# Reshaping an antibody interface with a WG repeat-containing protein

The target, a WG repeat-containing protein from Erysipelotrichia: MPVIVDSFNKNIYIGDKMVGYIGRNVLYINGHKFADISDDGIISYGEYEVGYVDDDNSIIIRDEEAGYIDGDGNFRFYNIKL

The starting antibody Fv: VH: QVQLQQPGAELVKPGASVKLSCKASGYTSTRSSMHWVKQRPGRGLEWIGRILLLSDDTAYNEKFKSKATLQVDKPSSTAYMQLSSLTSEDSAVYYCARMERVNNYYYGYWGQGTTLTVSS VL: QAVVTQESALTTSPGETVTLTCRSSTGAVAGDHIANWVQEKPDHLFTGLIGGTSNRFPGVPARFSGSLIGDKAALTITGGQTEDEAIYFCALRYEKVYVFGGGTKLTVL

Structure prediction before any mutation:
Amino acid sequence: MPVIVDSFNKNIYIGDKMVGYIGRNVLYINGHKFADISDDGIISYGEYEVGYVDDDNSIIIRDEEAGYIDGDGNFRFYNIKL
Amino acid sequence: QVQLQQPGAELVKPGASVKLSCKASGYTSTRSSMHWVKQRPGRGLEWIGRILLLSDDTAYNEKFKSKATLQVDKPSSTAYMQLSSLTSEDSAVYYCARMERVNNYYYGYWGQGTTLTVSS
Amino acid sequence: QAVVTQESALTTSPGETVTLTCRSSTGAVAGDHIANWVQEKPDHLFTGLIGGTSNRFPGVPARFSGSLIGDKAALTITGGQTEDEAIYFCALRYEKVYVFGGGTKLTVL
Repeated sequence: MPVIVDSFNKNIYIGDKMVGYIGRNVLYINGHKFADISDDGIISYGEYEVGYVDDDNSIIIRDEEAGYIDGDGNFRFYNIKL
Repeated sequence: QVQLQQPGAELVKPGASVKLSCKASGYTSTRSSMHWVKQRPGRGLEWIGRILLLSDDTAYNEKFKSKATLQVDKPSSTAYMQLSSLTSEDSAVYYCARMERVNNYYYGYWGQGTTLTVSS
Repeated sequence: QAVVTQESALTTSPGETVTLTCRSSTGAVAGDHIANWVQEKPDHLFTGLIGGTSNRFPGVPARFSGSLIGDKAALTITGGQTEDEAIYFCALRYEKVYVFGGGTKLTVL
């Protein structure tokens, strides 16, 4: 199964603070659509690919590890200003 | 199907530097990392760090931040770890390891390790 | 920093189920700690078993499973076999950093 399907309805955290959730192929943060995410983990702002979920389930944004998908399927970002 | 090839042994003098290699063969993903791990008898395994194979971004265990430098040469599919200012505490077996994900199937690969001996 | 603790040794018999655990000194493993499991056999032969806490790698026998049990990660061998005698390490992820446990020596008698 695609990684993003397993994260459906899971939460988005920055540190310990829950800031959003994962809809079907969409990241919602603070009540707003933040980004699209494909079934194979490509992350886009509008038409622009800005990142991906790598093979360690790390979340890579602009060539740097910005977070990871935890064991429950939640997205955990480190210090990203969303 | 991926194989990680490491030299079996390296013998070096204290104070020197060494560059350990890990060559990947077979089909490999570009969306992967190469991890490095140290093993000493009775001390278990220590994670040293990892390098993103696509962008060269690195993360290190703080203990190894001034000891190890990770690099990758994409044309040769070879990752490197340089260890500096060698002491007897650096004598260990060093492994490279990586995970690959293909259509949500995960593959974990380990090299057979390089035994580093720092002789005085 | 964080310490990852595993049973130092466990003994089982062929056909029996055994569960190895992996505990974090920082609290419950669930949530923000991904567990990976690796098997070491003589002579320094490492084989990955489980990634992402529960994802068994292809080619790994179905008797191996990964899970969260209470506040720990767990590796369960259902119907263990003599060739499963090995040392088993877990590694827990703490953001960008991974920490290995001390390893569990599994004896199959």

Numbering is sequential along each chain. HC and LC mark the antibody's heavy and light chains; unprefixed residues are the target's. The site combined acidic D54, D55, D56 and E65 with packing surfaces at Y52, I60, Y68 and Y78. All structures and binding outcomes were computed predictions, not measurements. Each round altered the template, the best design so far.

## The acidic patch and its surroundings

Round 1 tried HC L52T + HC N104Y + LC I34L, whose original residues touched I60, P2 and Y68/D70, respectively. The predicted effect on binding was negative. The tyrosine added V5 and the leucine kept its neighbours, but the threonine only grazed I60, possibly costing hydrophobic packing.

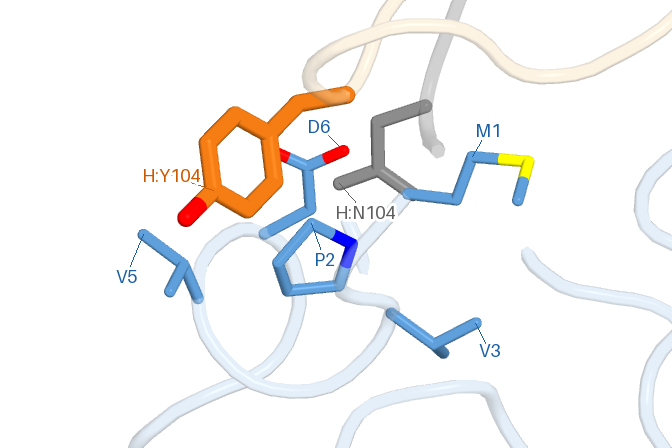
HC N104Y near P2 and V5, with the old side chain gray, the new orange and target residues blue. In every panel, a dashed line is a polar contact in that particular model; the discussion ignores those that don't recur across predictions.

Round 2 made HC E100I + HC R101K + LC K96R. The glutamate had grazed D55, the arginine hydrogen-bonded to the V53 and D54 backbones, and the lysine touched E65 and Y78. The modelled complex was weaker. LC R96 gained a bond to the E65 backbone, but HC K101 made no hydrogen bonds, perhaps an uncompensated loss.

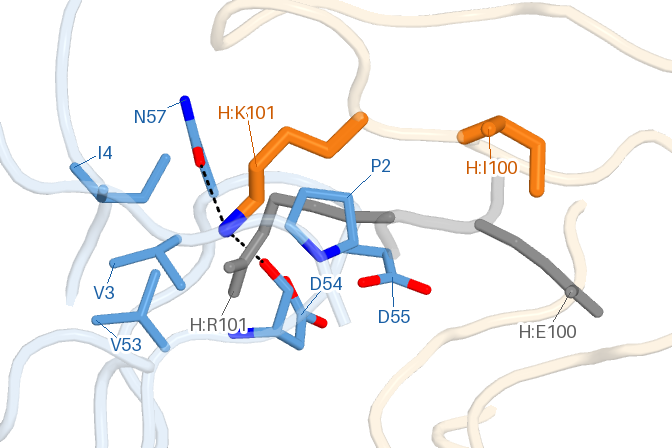
HC R101K + HC E100I near V53, D54 and D55.

Round 3 introduced HC S29L + HC R101S + HC Y106H, replacing hydrogen-bond partners of D55, V53–D55 and N57, respectively. Predicted binding fell sharply. The antibody shifted and HC H106 met M1; losing those bonds together probably contributed.

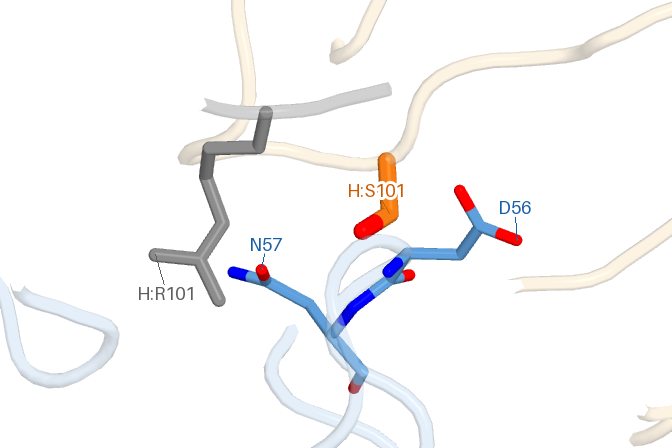
HC R101S near D56 and N57, with the old binder overlaid on the new pose.

## Around E65, Y68 and Y52

Round 4 tested LC R93Q + LC E95H + LC K96F. The arginine had salt-bridged E65, hydrogen-bonded to S58 and the D56 backbone, and rested against Y68; the others touched Y78. The computed effect was strongly negative. No reliable pose emerged, though removing positive charge beside an acidic surface was a plausible cause.

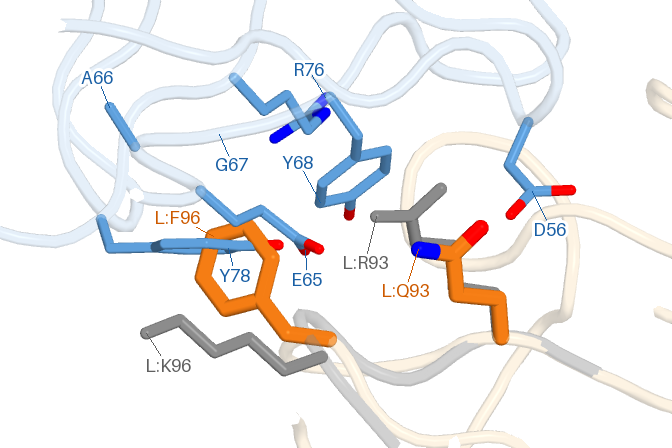
LC R93Q + LC K96F near E65 and Y78, overlaid on the earlier pose.

Round 5 made HC H35W + HC L54P + HC S55R, at contacts with D56, Y52 and D63, respectively. The predicted complex was much weaker, and its geometry uncertain. Added bulk or proline's backbone constraint may have disturbed the fit.

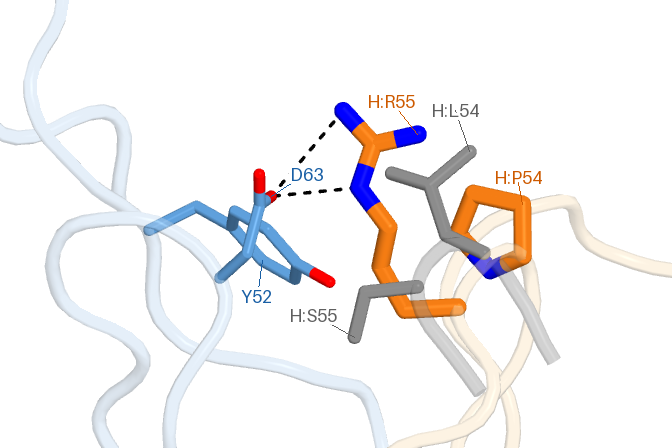
HC S55R + HC L54P near Y52 and D63.

Round 6 combined HC M99V + HC E100R + LC R93Y. The methionine had packed against D55, the glutamate grazed it, and the arginine bridged to E65. Expected binding dropped steeply, with no dependable pose. Adding arginine elsewhere apparently could not offset the losses.

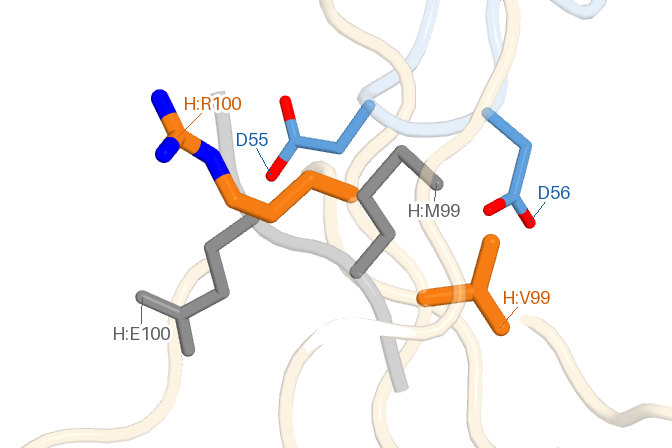
HC E100R + HC M99V near D55 and D56, overlaid on the earlier pose.

Round 7 tried HC S29D + LC I34L + LC R93H, altering partners of D55, Y68/D70 and E65. The predicted effect was very unfavorable, and the placement unresolved. Aspartate may have repelled D55, while histidine probably lacked arginine's reach and charge.

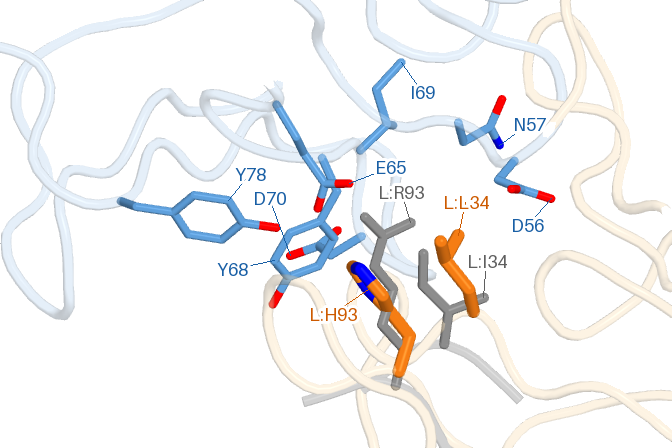
LC R93H + LC I34L near E65 and Y68, overlaid on the earlier pose.

## The D55 and G71 loops and their neighbours

Round 8 introduced HC S32G + LC G31L + LC T53Y. The serine had touched D55, the glycine paired backbones with G71, and the threonine had no lasting contact. The modelled complex was far weaker, with no trustworthy contacts to explain why.

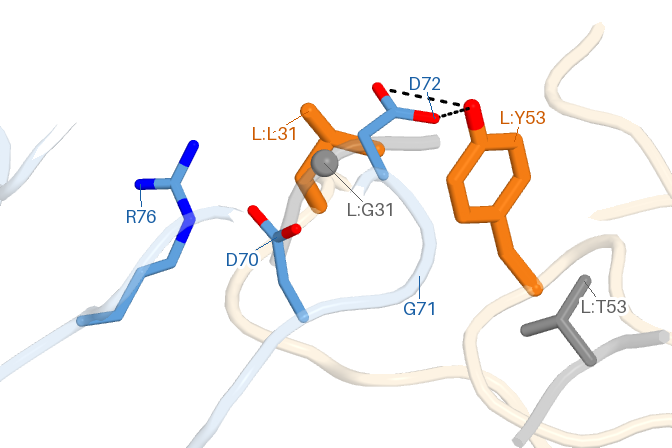
LC G31L + LC T53Y near D70, G71 and D72.

Round 9 made HC R31E + HC L54M + LC G31S. The arginine had bonded to the D40, V53 and D55 backbones; the others met Y52 and G71, respectively. Predicted binding went far down, leaving the pose uncertain. Glutamate's side chain cannot donate hydrogen bonds to carbonyls, a likely handicap.

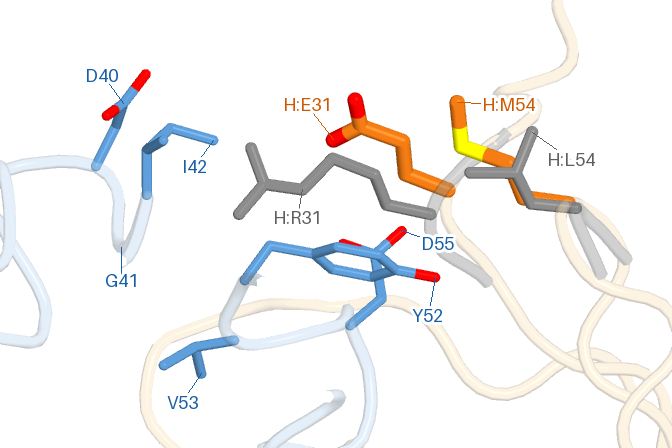
HC R31E + HC L54M near D40 and Y52, overlaid on the earlier pose.

Round 10 tested LC D32E + LC E95Q. The original backbones had bonded to Y68 and Y78, respectively, and the aspartate touched R76. The computed effect was positive, and this became the template. Those contacts persisted, while LC Q95 added packing against Y68. That packing, reduced negative charge or glutamate's longer reach could have helped.

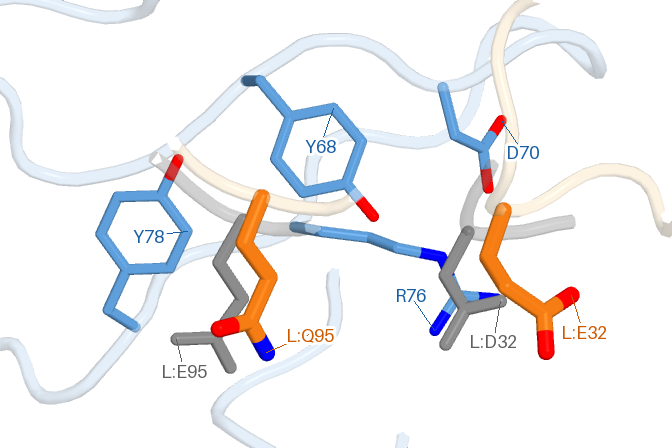
LC D32E + LC E95Q near Y68, R76 and Y78.

Round 11 tried HC S32I + HC S33G + HC L54T, at contacts with D55, D56 and Y52. The predicted complex was much weaker and could not be placed reliably. Removing the hydroxyl facing D56, or packing against Y52, may have mattered.

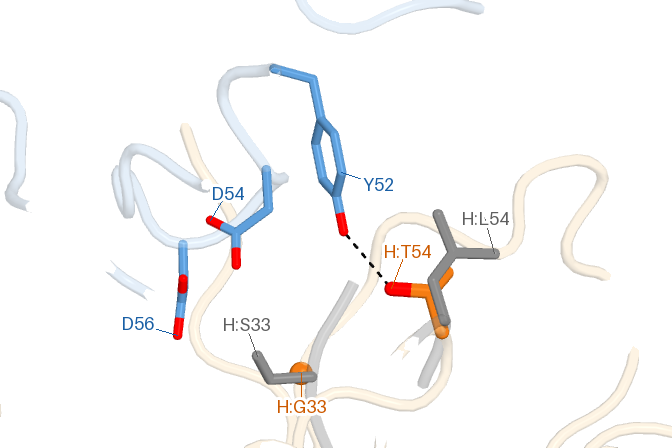
HC S33G + HC L54T near Y52 and D56.

Round 12 paired HC R50N + LC G31N, whose predecessors salt-bridged E65 and bonded to the G71 backbone. Expected binding fell greatly. The pose was unresolved, but losing another arginine opposite an acid was a reasonable suspect.

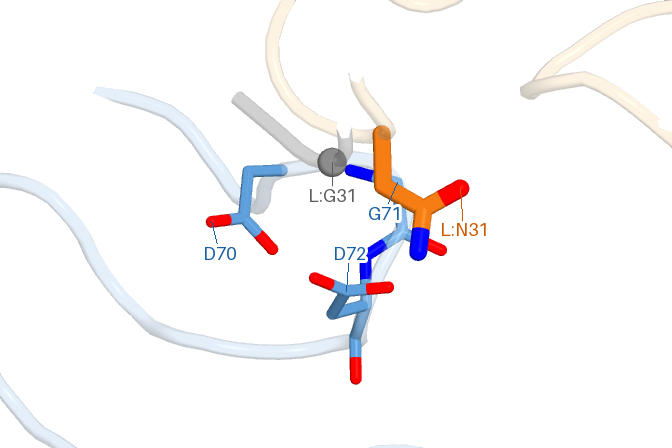
LC G31N near G71, overlaid on the earlier pose.

Round 13 made HC L52N + HC R101H + LC I34R, replacing partners of I60, V53–D55 and Y68/D70. The predicted effect was strongly negative. The antibody sat differently: HC N52 lost contact, HC H101 met the G71 backbone and LC R34 bridged to E65. These bonds apparently did not replace the original network.

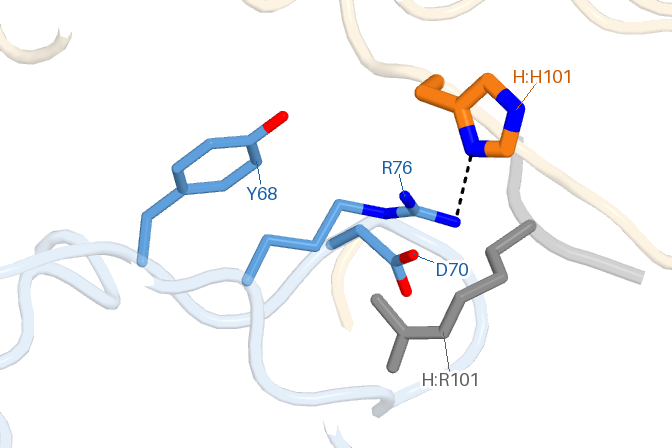
HC R101H near Y68, D70 and R76, with the old binder overlaid on the new pose.

## Across the site from D55 to Y78

Round 14 introduced HC N103E + LC E32D + LC Q95G. The asparagine had no stable contact, the glutamate met Y68 and R76, and the glutamine lay against Y68 and Y78. The modelled complex was far weaker. Both LC positions kept their backbone bonds, but glycine lost the packing. That loss, or the extra negative charge of unpartnered HC E103, may have been responsible.

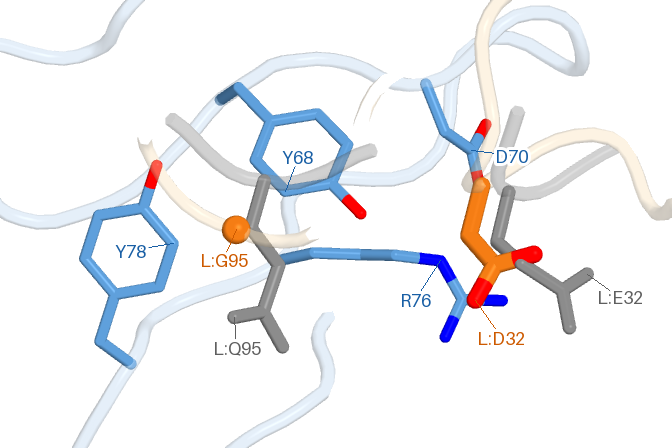
LC E32D + LC Q95G near Y68, R76 and Y78.

Round 15 combined HC D57I + LC I34S + LC K96R. The aspartate had skimmed acidic D63–E65, the isoleucine touched Y68 and D70, and the lysine touched E65 and Y78. Predicted binding went up, and all three changes entered the template. HC I57 packed against I60 and E64, LC S34 bonded to the G71 backbone, and LC R96 salt-bridged E65. HC R50 also gained a bridge to D56, although HC H35 lost its bond there. Trading like-charge repulsion for packing plausibly helped, but no change was isolated.

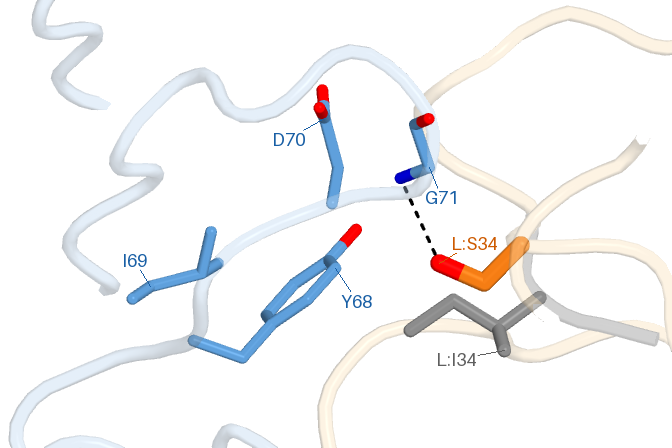
LC I34S near Y68, D70 and G71.

Round 16 tested HC L54A + HC M99R + HC R101N. The leucine had touched Y52 and the methionine D56, while the arginine bridged to D55 and bonded to N57. The computed effect was roughly neutral, so the template stayed. Alanine scarcely reached Y52, but HC R99 and HC N101 both met D55. The incoming arginine may have compensated for the outgoing one.

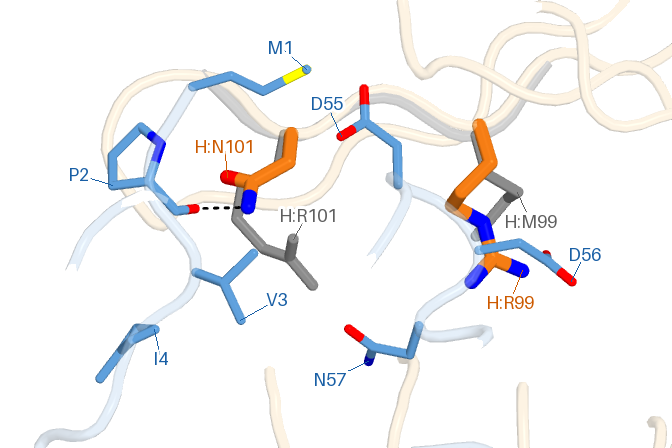
HC R101N + HC M99R near D55, D56 and N57.

Round 17 paired HC S33G + LC R93F. The serine had touched D56, and the arginine engaged D56, S58, E65 and Y68. The predicted complex was much weaker. Glycine only brushed D56, and phenylalanine retained just the Y68 packing, suggesting that a ring could not replace arginine's polar network.

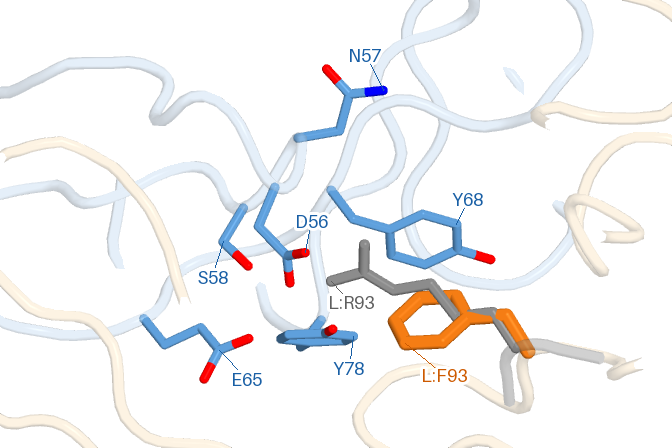
LC R93F near D56, S58, E65 and Y68.

Round 18 made HC N103G + HC Y106S + LC Q95E. The asparagine had grazed M1, the tyrosine grazed D55 and D56, and the glutamine engaged Y78. Expected binding rose, making this the template. HC S106 bonded to the D55 backbone, HC G103 brushed P2 and V3, and LC E95 kept the Y78 contacts. The new bond may have helped, though the changes were not tested separately.

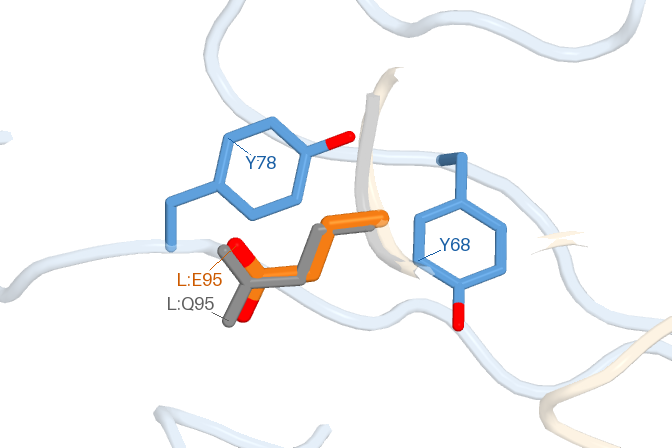
LC Q95E near Y68 and Y78.

## The whole interface

Round 18 gave the best design overall: VH: QVQLQQPGAELVKPGASVKLSCKASGYTSTRSSMHWVKQRPGRGLEWIGRILLLSDITAYNEKFKSKATLQVDKPSSTAYMQLSSLTSEDSAVYYCARMERVGNYSYGYWGQGTTLTVSS VL: QAVVTQESALTTSPGETVTLTCRSSTGAVAGEHSANWVQEKPDHLFTGLIGGTSNRFPGVPARFSGSLIGDKAALTITGGQTEDEAIYFCALRYERVYVFGGGTKLTVL

It carried HC D57I + HC N103G + HC Y106S + LC D32E + LC I34S + LC K96R, and its predicted binding was far better than the start's.

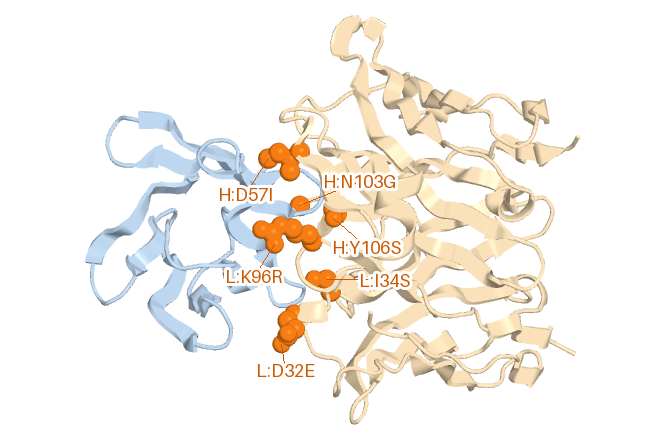
The final complex, with the target pale blue, the binder pale orange and side chains differing from the start as orange spheres.

The predictions favored arginines facing the acids: HC R50, LC R93 and LC R96 around D56 and E65, with HC R31 and HC R101 bonding to target backbone. They also favored hydrophobic HC L52 and HC I57 over I60, small hydroxyl-bearing residues at HC 29, HC 106 and LC 34, and enough side chain at LC 32 and LC 95 to rest against R76 and Y78.

They argued against adding acids near D55 or replacing LC R93 or LC G31; every variant altering either of those residues fared far worse. Because changes always came in groups, each single-position preference remains an inference.